Substitutions in a nanobody against a CheY-like receiver

The target is FOG: CheY-like receiver, from Bacillales.

Target sequence: MAIAVVVNDEGIVTPIVEGTILRIIQQDHSVEDLRNPALDLTEGRRGATLRKAIELGATTFVAPPETFCELSYKKAQEEQISFINIPANQSFAQVAEQLKSGTIQQSNELPADEVVASAPVTK

Starting nanobody, numbered sequentially along the chain: DVQLVESGGGLVQPGGSLRLSCAYSGSTSIILIMDWYRQAPGKERELVAGILELFPNSADSTNYADSVKGRFTISRDSAKNTVYLQMNSLKPEDTAVYYCNAVAAGPARLERYWGQGTQVTVSS

In silico complex, binder last:
Amino acid sequence: MAIAVVVNDEGIVTPIVEGTILRIIQQDHSVEDLRNPALDLTEGRRGATLRKAIELGATTFVAPPETFCELSYKKAQEEQISFINIPANQSFAQVAEQLKSGTIQQSNELPADEVVASAPVTK
Amino acid sequence: DVQLVESGGGLVQPGGSLRLSCAYSGSTSIILIMDWYRQAPGKERELVAGILELFPNSADSTNYADSVKGRFTISRDSAKNTVYLQMNSLKPEDTAVYYCNAVAAGPARLERYWGQGTQVTVSS
Repeated sequence: MAIAVVVNDEGIVTPIVEGTILRIIQQDHSVEDLRNPALDLTEGRRGATLRKAIELGATTFVAPPETFCELSYKKAQEEQISFINIPANQSFAQVAEQLKSGTIQQSNELPADEVVASAPVTK
Repeated sequence: DVQLVESGGGLVQPGGSLRLSCAYSGSTSIILIMDWYRQAPGKERELVAGILELFPNSADSTNYADSVKGRFTISRDSAKNTVYLQMNSLKPEDTAVYYCNAVAAGPARLERYWGQGTQVTVSS
């Protein structure tokens, strides 16, 4: 089991396309802050970061609104990723506190209005 | 600003038991992981046991070094802000300074904190 989250340099949890850091917290207690793969791409950005998180063993992804587009959300569900749905602009410390207290929980779905349209791949 | 204080070390005969405690305090950081490490003379510090504290209502993720599995048990008492290491069937090779370690979510980044250590000596 591993938790994936994207944060910026100020520790705010962001959508995949906005953050600089992909953070992975493993069940074996390894903690890694990696450069967010989305930073190096102009297309397929959400998918690339999701794929990297899955390669590192992520089973849970922390998701403020707009973290996933339709294509990456479908892929996450196919890979049986659970979501921790949070409001925008929360720090990772705030999210961690809510998880420890049981105030937020994992879910198999995200609100439909928080999943953005996928970018055209042909243009 | 997380403080860790270890206690419970001492001298014990082979086959004996000790319980180590790590009390933690601090006002602004959220503890994610509490680990015990040990360092024997002339050796590198190594992970002994740890707890991922992120999910209170699921089975806590515990991790053990192979050399201590079945003999050592890590546990926590959240009401007392304390993590314990129960060490049974102690062997001379368990002799080391034992350190409590925390990984915490600070305001911007993850932070790692260490206690000062407590000596465990297993000798006839």

All structures and binding effects here are computed predictions, not experimental measurements.

What happens when the starting nanobody takes glutamate 53 to leucine in CDR2 and arginine 109 to proline in CDR3?

Prediction: The modelled interaction gets weaker, so the starting design remains the current lead. Glu53 forms a salt bridge with target Lys100, which uncharged leucine only brushes. Position 109 stays marginal, while binder Ile30 loses its packing on target Ala96 and Glu97. The lost charge or a proline-constrained loop could be responsible.

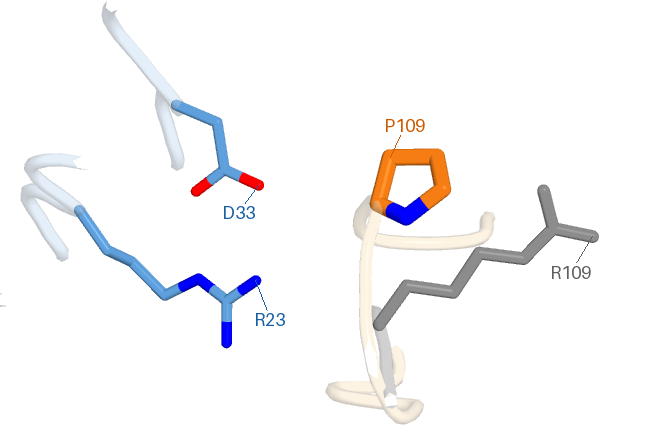
Arginine 109 to proline, with the old side chain gray, the new one orange, and target Arg23 and Asp33 blue. In every panel, a dashed line is a polar contact in that particular model; the text counts only contacts that most of the models share.

How does the lead respond to phenylalanine 55 to leucine in CDR2 with glycine 106 to leucine in CDR3?

Prediction: This variant is expected to reduce affinity. Phe55 rests against target Ile3 and Leu99, whereas Leu55 meets Met1 instead, suggesting that the ring reaches this hydrophobic patch better. Leu106 adds little, and its CDR3 neighbours lose contact with target Ala93 and Glu10.

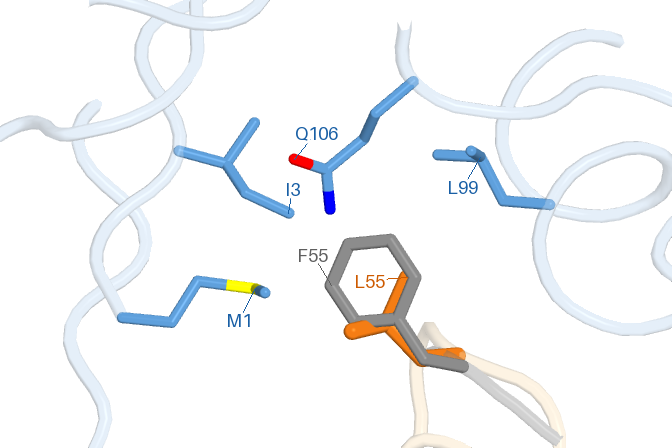
Phenylalanine 55 to leucine, with target Met1, Ile3, Leu99 and Gln106.

What follows from isoleucine 33 to glycine in CDR1 and leucine 54 to isoleucine in CDR2?

Prediction: Modelled binding is reduced. Glycine has no side chain to replace Ile33 against target His29. Position 54 keeps target Leu99 and gains Ile25, but gives up Ile3, Ala96 and a backbone hydrogen bond to Lys100. Either substitution could account for the loss.

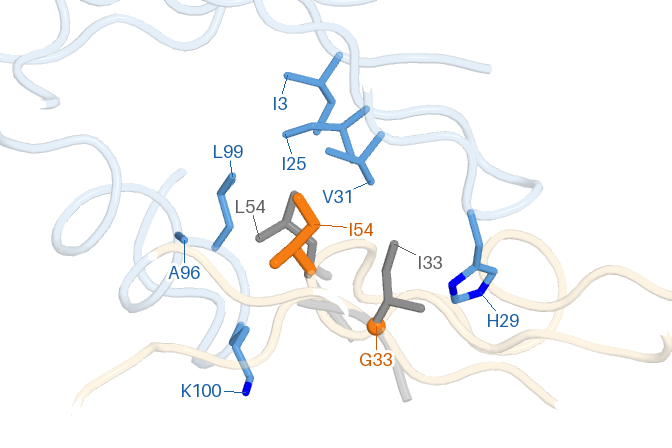
Leucine 54 to isoleucine and isoleucine 33 to glycine, with target residues including Ile25, His29 and Leu99.

What about aspartate 35 to arginine in CDR1 with leucine 54 to phenylalanine?

Prediction: The modelled interaction gets much weaker. Asp35 hydrogen-bonds to target His29, while the longer, oppositely charged arginine bonds to that residue's backbone. Phe54 reaches additional hydrophobic target residues, Ile25 and Phe92, but the backbone bonds from binder positions 31 and 54 to target Lys100 disappear. The larger side chains may unsettle the surrounding fit.

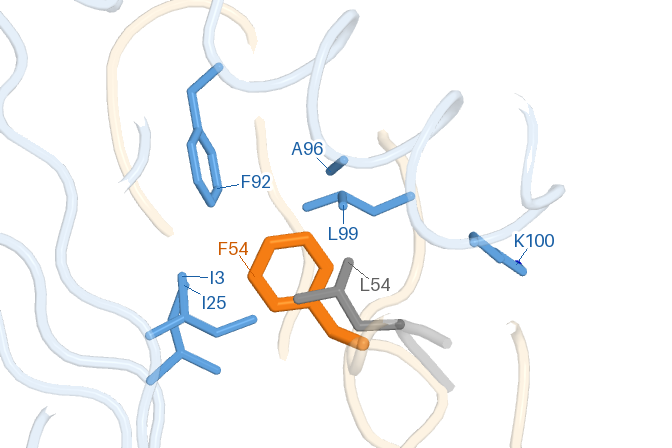
Leucine 54 to phenylalanine, with target residues including Ile25, Phe92 and Lys100.

How does a CDR2 variant with glycine 50 to leucine and phenylalanine 55 to methionine fare?

Prediction: Expected affinity falls sharply, and the complex is too uncertain to assign new contacts. In the lead, Gly50 lies near target His29, where leucine may lack room. Methionine also removes the ring that covers target Ile3 and Leu99.

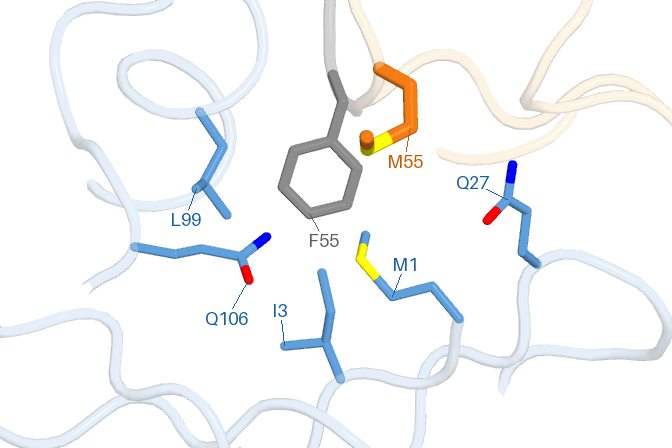
Phenylalanine 55 to methionine, with target residues including Met1, Ile3 and Leu99.

What is the effect of leucine 52 to phenylalanine and glutamate 53 to leucine, both in CDR2?

Prediction: Computed binding is greatly reduced. Phe52 keeps the backbone hydrogen bond to target His29 and adds contact with Ile25, but binder Asp35 loses its own bond to that histidine. The salt bridge to target Lys100 also goes. The added packing apparently cannot offset these polar losses.

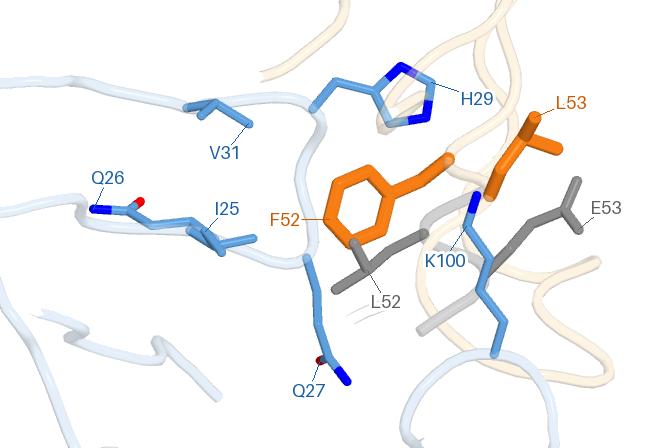
Leucine 52 to phenylalanine and glutamate 53 to leucine, with target residues including Ile25, His29 and Lys100.

What do isoleucine 31 to valine in CDR1 and arginine 109 to glycine do together?

Prediction: They are expected to reduce affinity. Val31 retains the backbone bond to target Lys100, and position 109 only grazes target Arg23 before and after. Binder Ala108 loses contact with target Glu10, perhaps because glycine loosens CDR3, but the contacts explain little else.

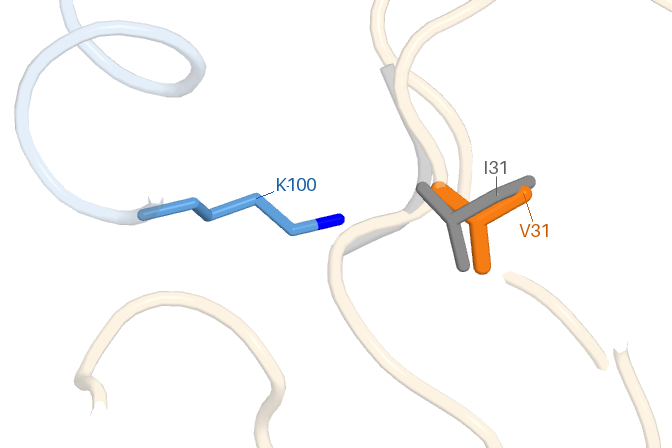
Isoleucine 31 to valine, with target Lys100.

What if the substitutions are isoleucine 31 to arginine and, in CDR3, leucine 110 to tyrosine?

Prediction: The modelled interaction becomes far weaker, with no reliable placement of the nanobody. In the lead, Leu110 nestles among target Arg23, Val31 and Phe92. Tyrosine may be too bulky there, and Arg31 would bring a positive charge near target Lys100.

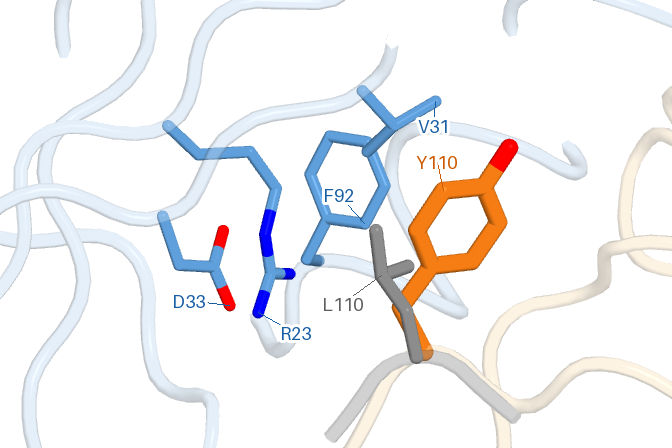
Leucine 110 to tyrosine, overlaid on the earlier design's pose, with target Arg23, Val31, Asp33 and Phe92.

How does the lead respond to isoleucine 51 to glutamine in CDR2 and alanine 108 to asparagine in CDR3?

Prediction: Modelled binding is improved, and this variant becomes the current lead. Position 51 still only skims target His29, and Asn108 lies against target Glu10 as alanine does. A polar amide may suit that acidic neighbour, but the contacts show no clear cause. Binder Leu54 and Ala105 even lose their respective contacts with target Ile3 and Phe92.

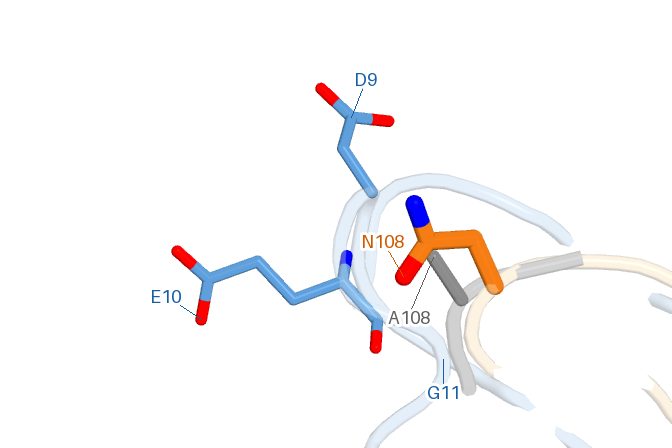
Alanine 108 to asparagine, with target Asp9, Glu10 and Gly11.

What happens when this lead takes leucine 32 to isoleucine in CDR1 and proline 107 to leucine in CDR3?

Prediction: The modelled interaction gets stronger, and both substitutions join the current lead. Leu32 sits against target Phe92, whereas Ile32 makes only glancing contact with Ile25, Phe92 and Ala96. Position 107 stays at the fringe of target Glu10 and Gly11. With no firm new contact to explain the gain, a more suitable loop shape is one possibility.

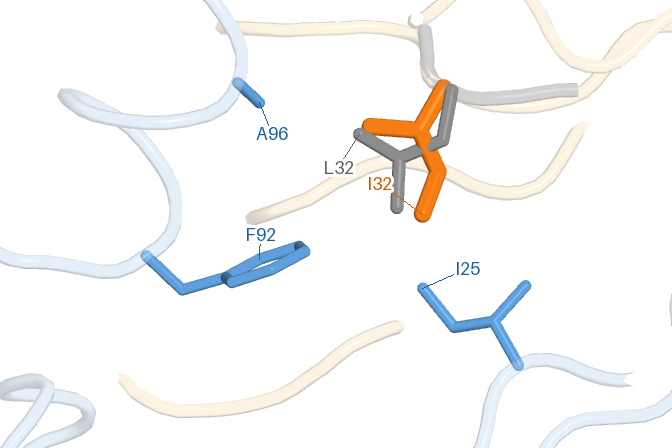
Leucine 32 to isoleucine, with target Ile25, Phe92 and Ala96.

What follows from isoleucine 33 to valine and asparagine 108 to leucine?

Prediction: The pair is expected to reduce affinity greatly. Val33 still meets target His29 and Leu108 still meets target Glu10, so lost partners are not the explanation. Valine may cover the histidine less fully, or a large nonpolar group may sit poorly beside the glutamate.

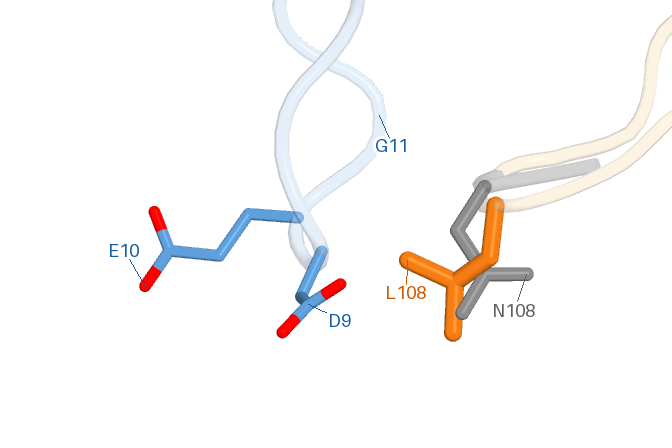
Asparagine 108 to leucine, with target Asp9, Glu10 and Gly11.

How does a CDR3 variant with valine 103 to proline and leucine 110 to alanine fare?

Prediction: Computed binding drops steeply, and no trustworthy arrangement of the complex emerges. The current lead's Leu110 spans target Arg23, Ile25, Val31 and Phe92, a surface alanine is probably too small to cover. Val103 hardly contacts the target, but proline there could distort the base of the loop.

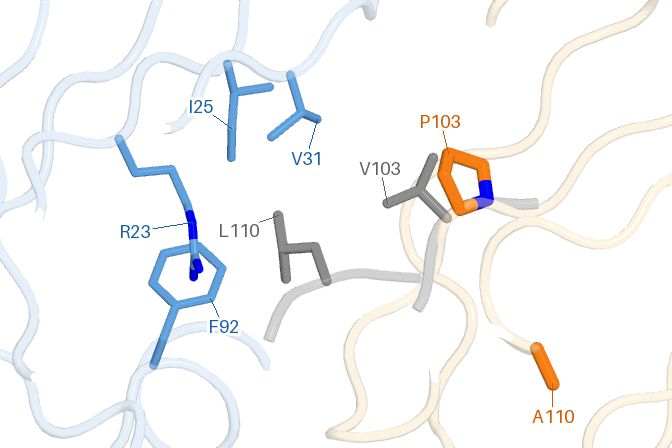
Leucine 110 to alanine and valine 103 to proline, overlaid on the earlier design's pose, with target Arg23, Ile25, Val31 and Phe92.

What about isoleucine 30 to serine and isoleucine 33 to threonine, both in CDR1?

Prediction: The modelled interaction is much weaker. Ile30 leans on Ala96 and Glu97 in a target helix, while serine merely brushes Lys100. Thr33 stays against target His29, but binder framework residue Asn63 loses its bond to the backbone of target Gln27. Despite some new contacts nearby, these smaller polar side chains seem to be poor replacements for isoleucine.

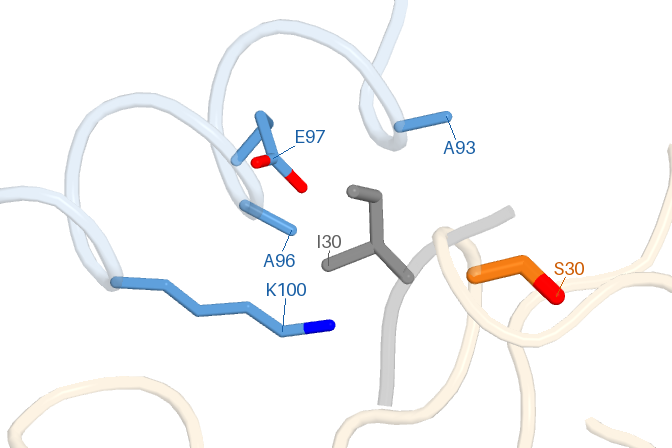
Isoleucine 30 to serine, with target Ala93, Ala96, Glu97 and Lys100.

What is the effect of leucine 107 to isoleucine with leucine 110 to valine?

Prediction: Modelled binding is essentially unchanged, and the current lead is kept. Position 107 remains peripheral. Val110 holds target Arg23 and Phe92 while letting go of Ile25 and Val31, which suggests that a shorter branched side chain can suffice.

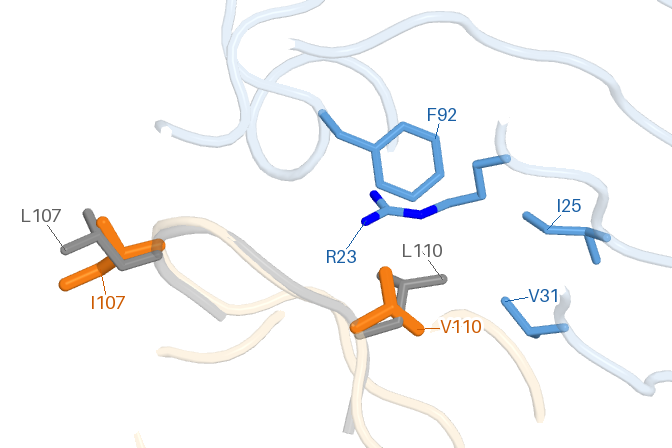
Leucine 110 to valine and leucine 107 to isoleucine, with target Arg23, Ile25, Val31 and Phe92.

What do isoleucine 31 to aspartate and arginine 109 to glycine do together?

Prediction: Expected affinity is greatly reduced, although Asp31 keeps the backbone bond to target Lys100 and adds a salt bridge. Gly109 loses arginine's light contact with target Arg23, and binder Asn108 comes away from target Glu10. Both variants containing Gly109 lose this Glu10 contact, hinting that arginine supports the loop, though both also alter position 31.

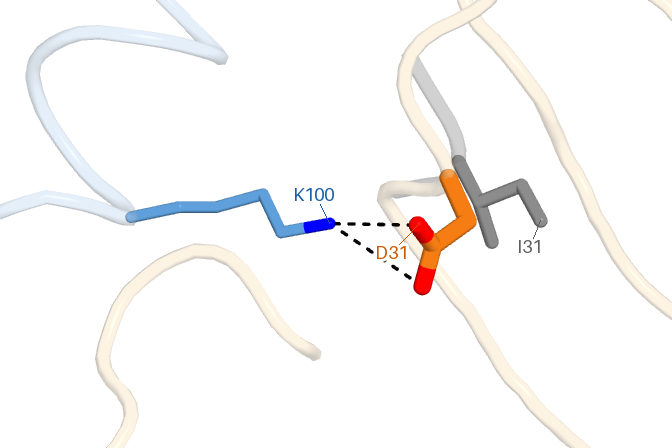
Isoleucine 31 to aspartate, with target Lys100.

The best design overall combines leucine 32 to isoleucine, isoleucine 51 to glutamine, proline 107 to leucine and alanine 108 to asparagine. Its predicted binding is greatly improved over the start, and its interface is modelled with confidence.

Final sequence: DVQLVESGGGLVQPGGSLRLSCAYSGSTSIIIIMDWYRQAPGKERELVAGQLELFPNSADSTNYADSVKGRFTISRDSAKNTVYLQMNSLKPEDTAVYYCNAVAAGLNRLERYWGQGTQVTVSS

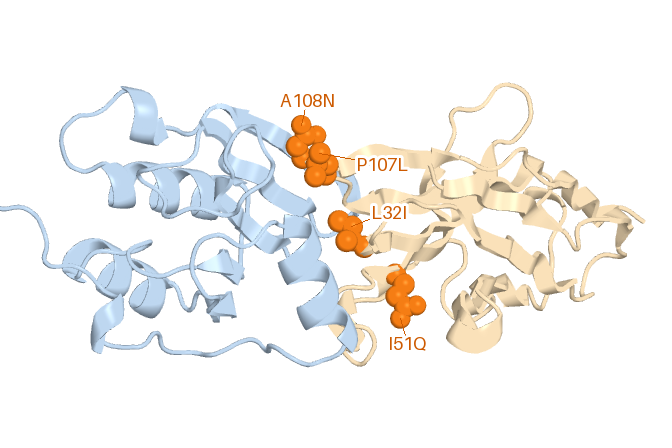
The whole final complex, with the target pale blue, the binder pale orange and side chains that differ from the start as orange spheres.

Against this target, the predictions favor hydrophobic contacts from all three binder loops. Ile30 and Leu54 supply aliphatic side chains to the target helix around Ala96, Phe55 places a ring by target Ile3 and Leu99, and leucine or valine at 110 meets target Arg23 and Phe92. Target His29 is best served by isoleucine at binder position 33 and a hydrogen bond from Asp35. The predictions also favor polar Asn108 beside target Glu10, and Glu53 and the Ile31 backbone beside target Lys100. Binder Ile32, Gln51 and Leu107 accompany the gains while making little direct contact.

The predictions disfavor extra bulk at binder positions 35, 50, 52 and 54, smaller residues at 30 and 33, charge at 31, tyrosine or alanine at 110, and glycine or proline at 109. Because the substitutions come in pairs, each preference is an inference, and an added contact or salt bridge is no guarantee of stronger predicted binding.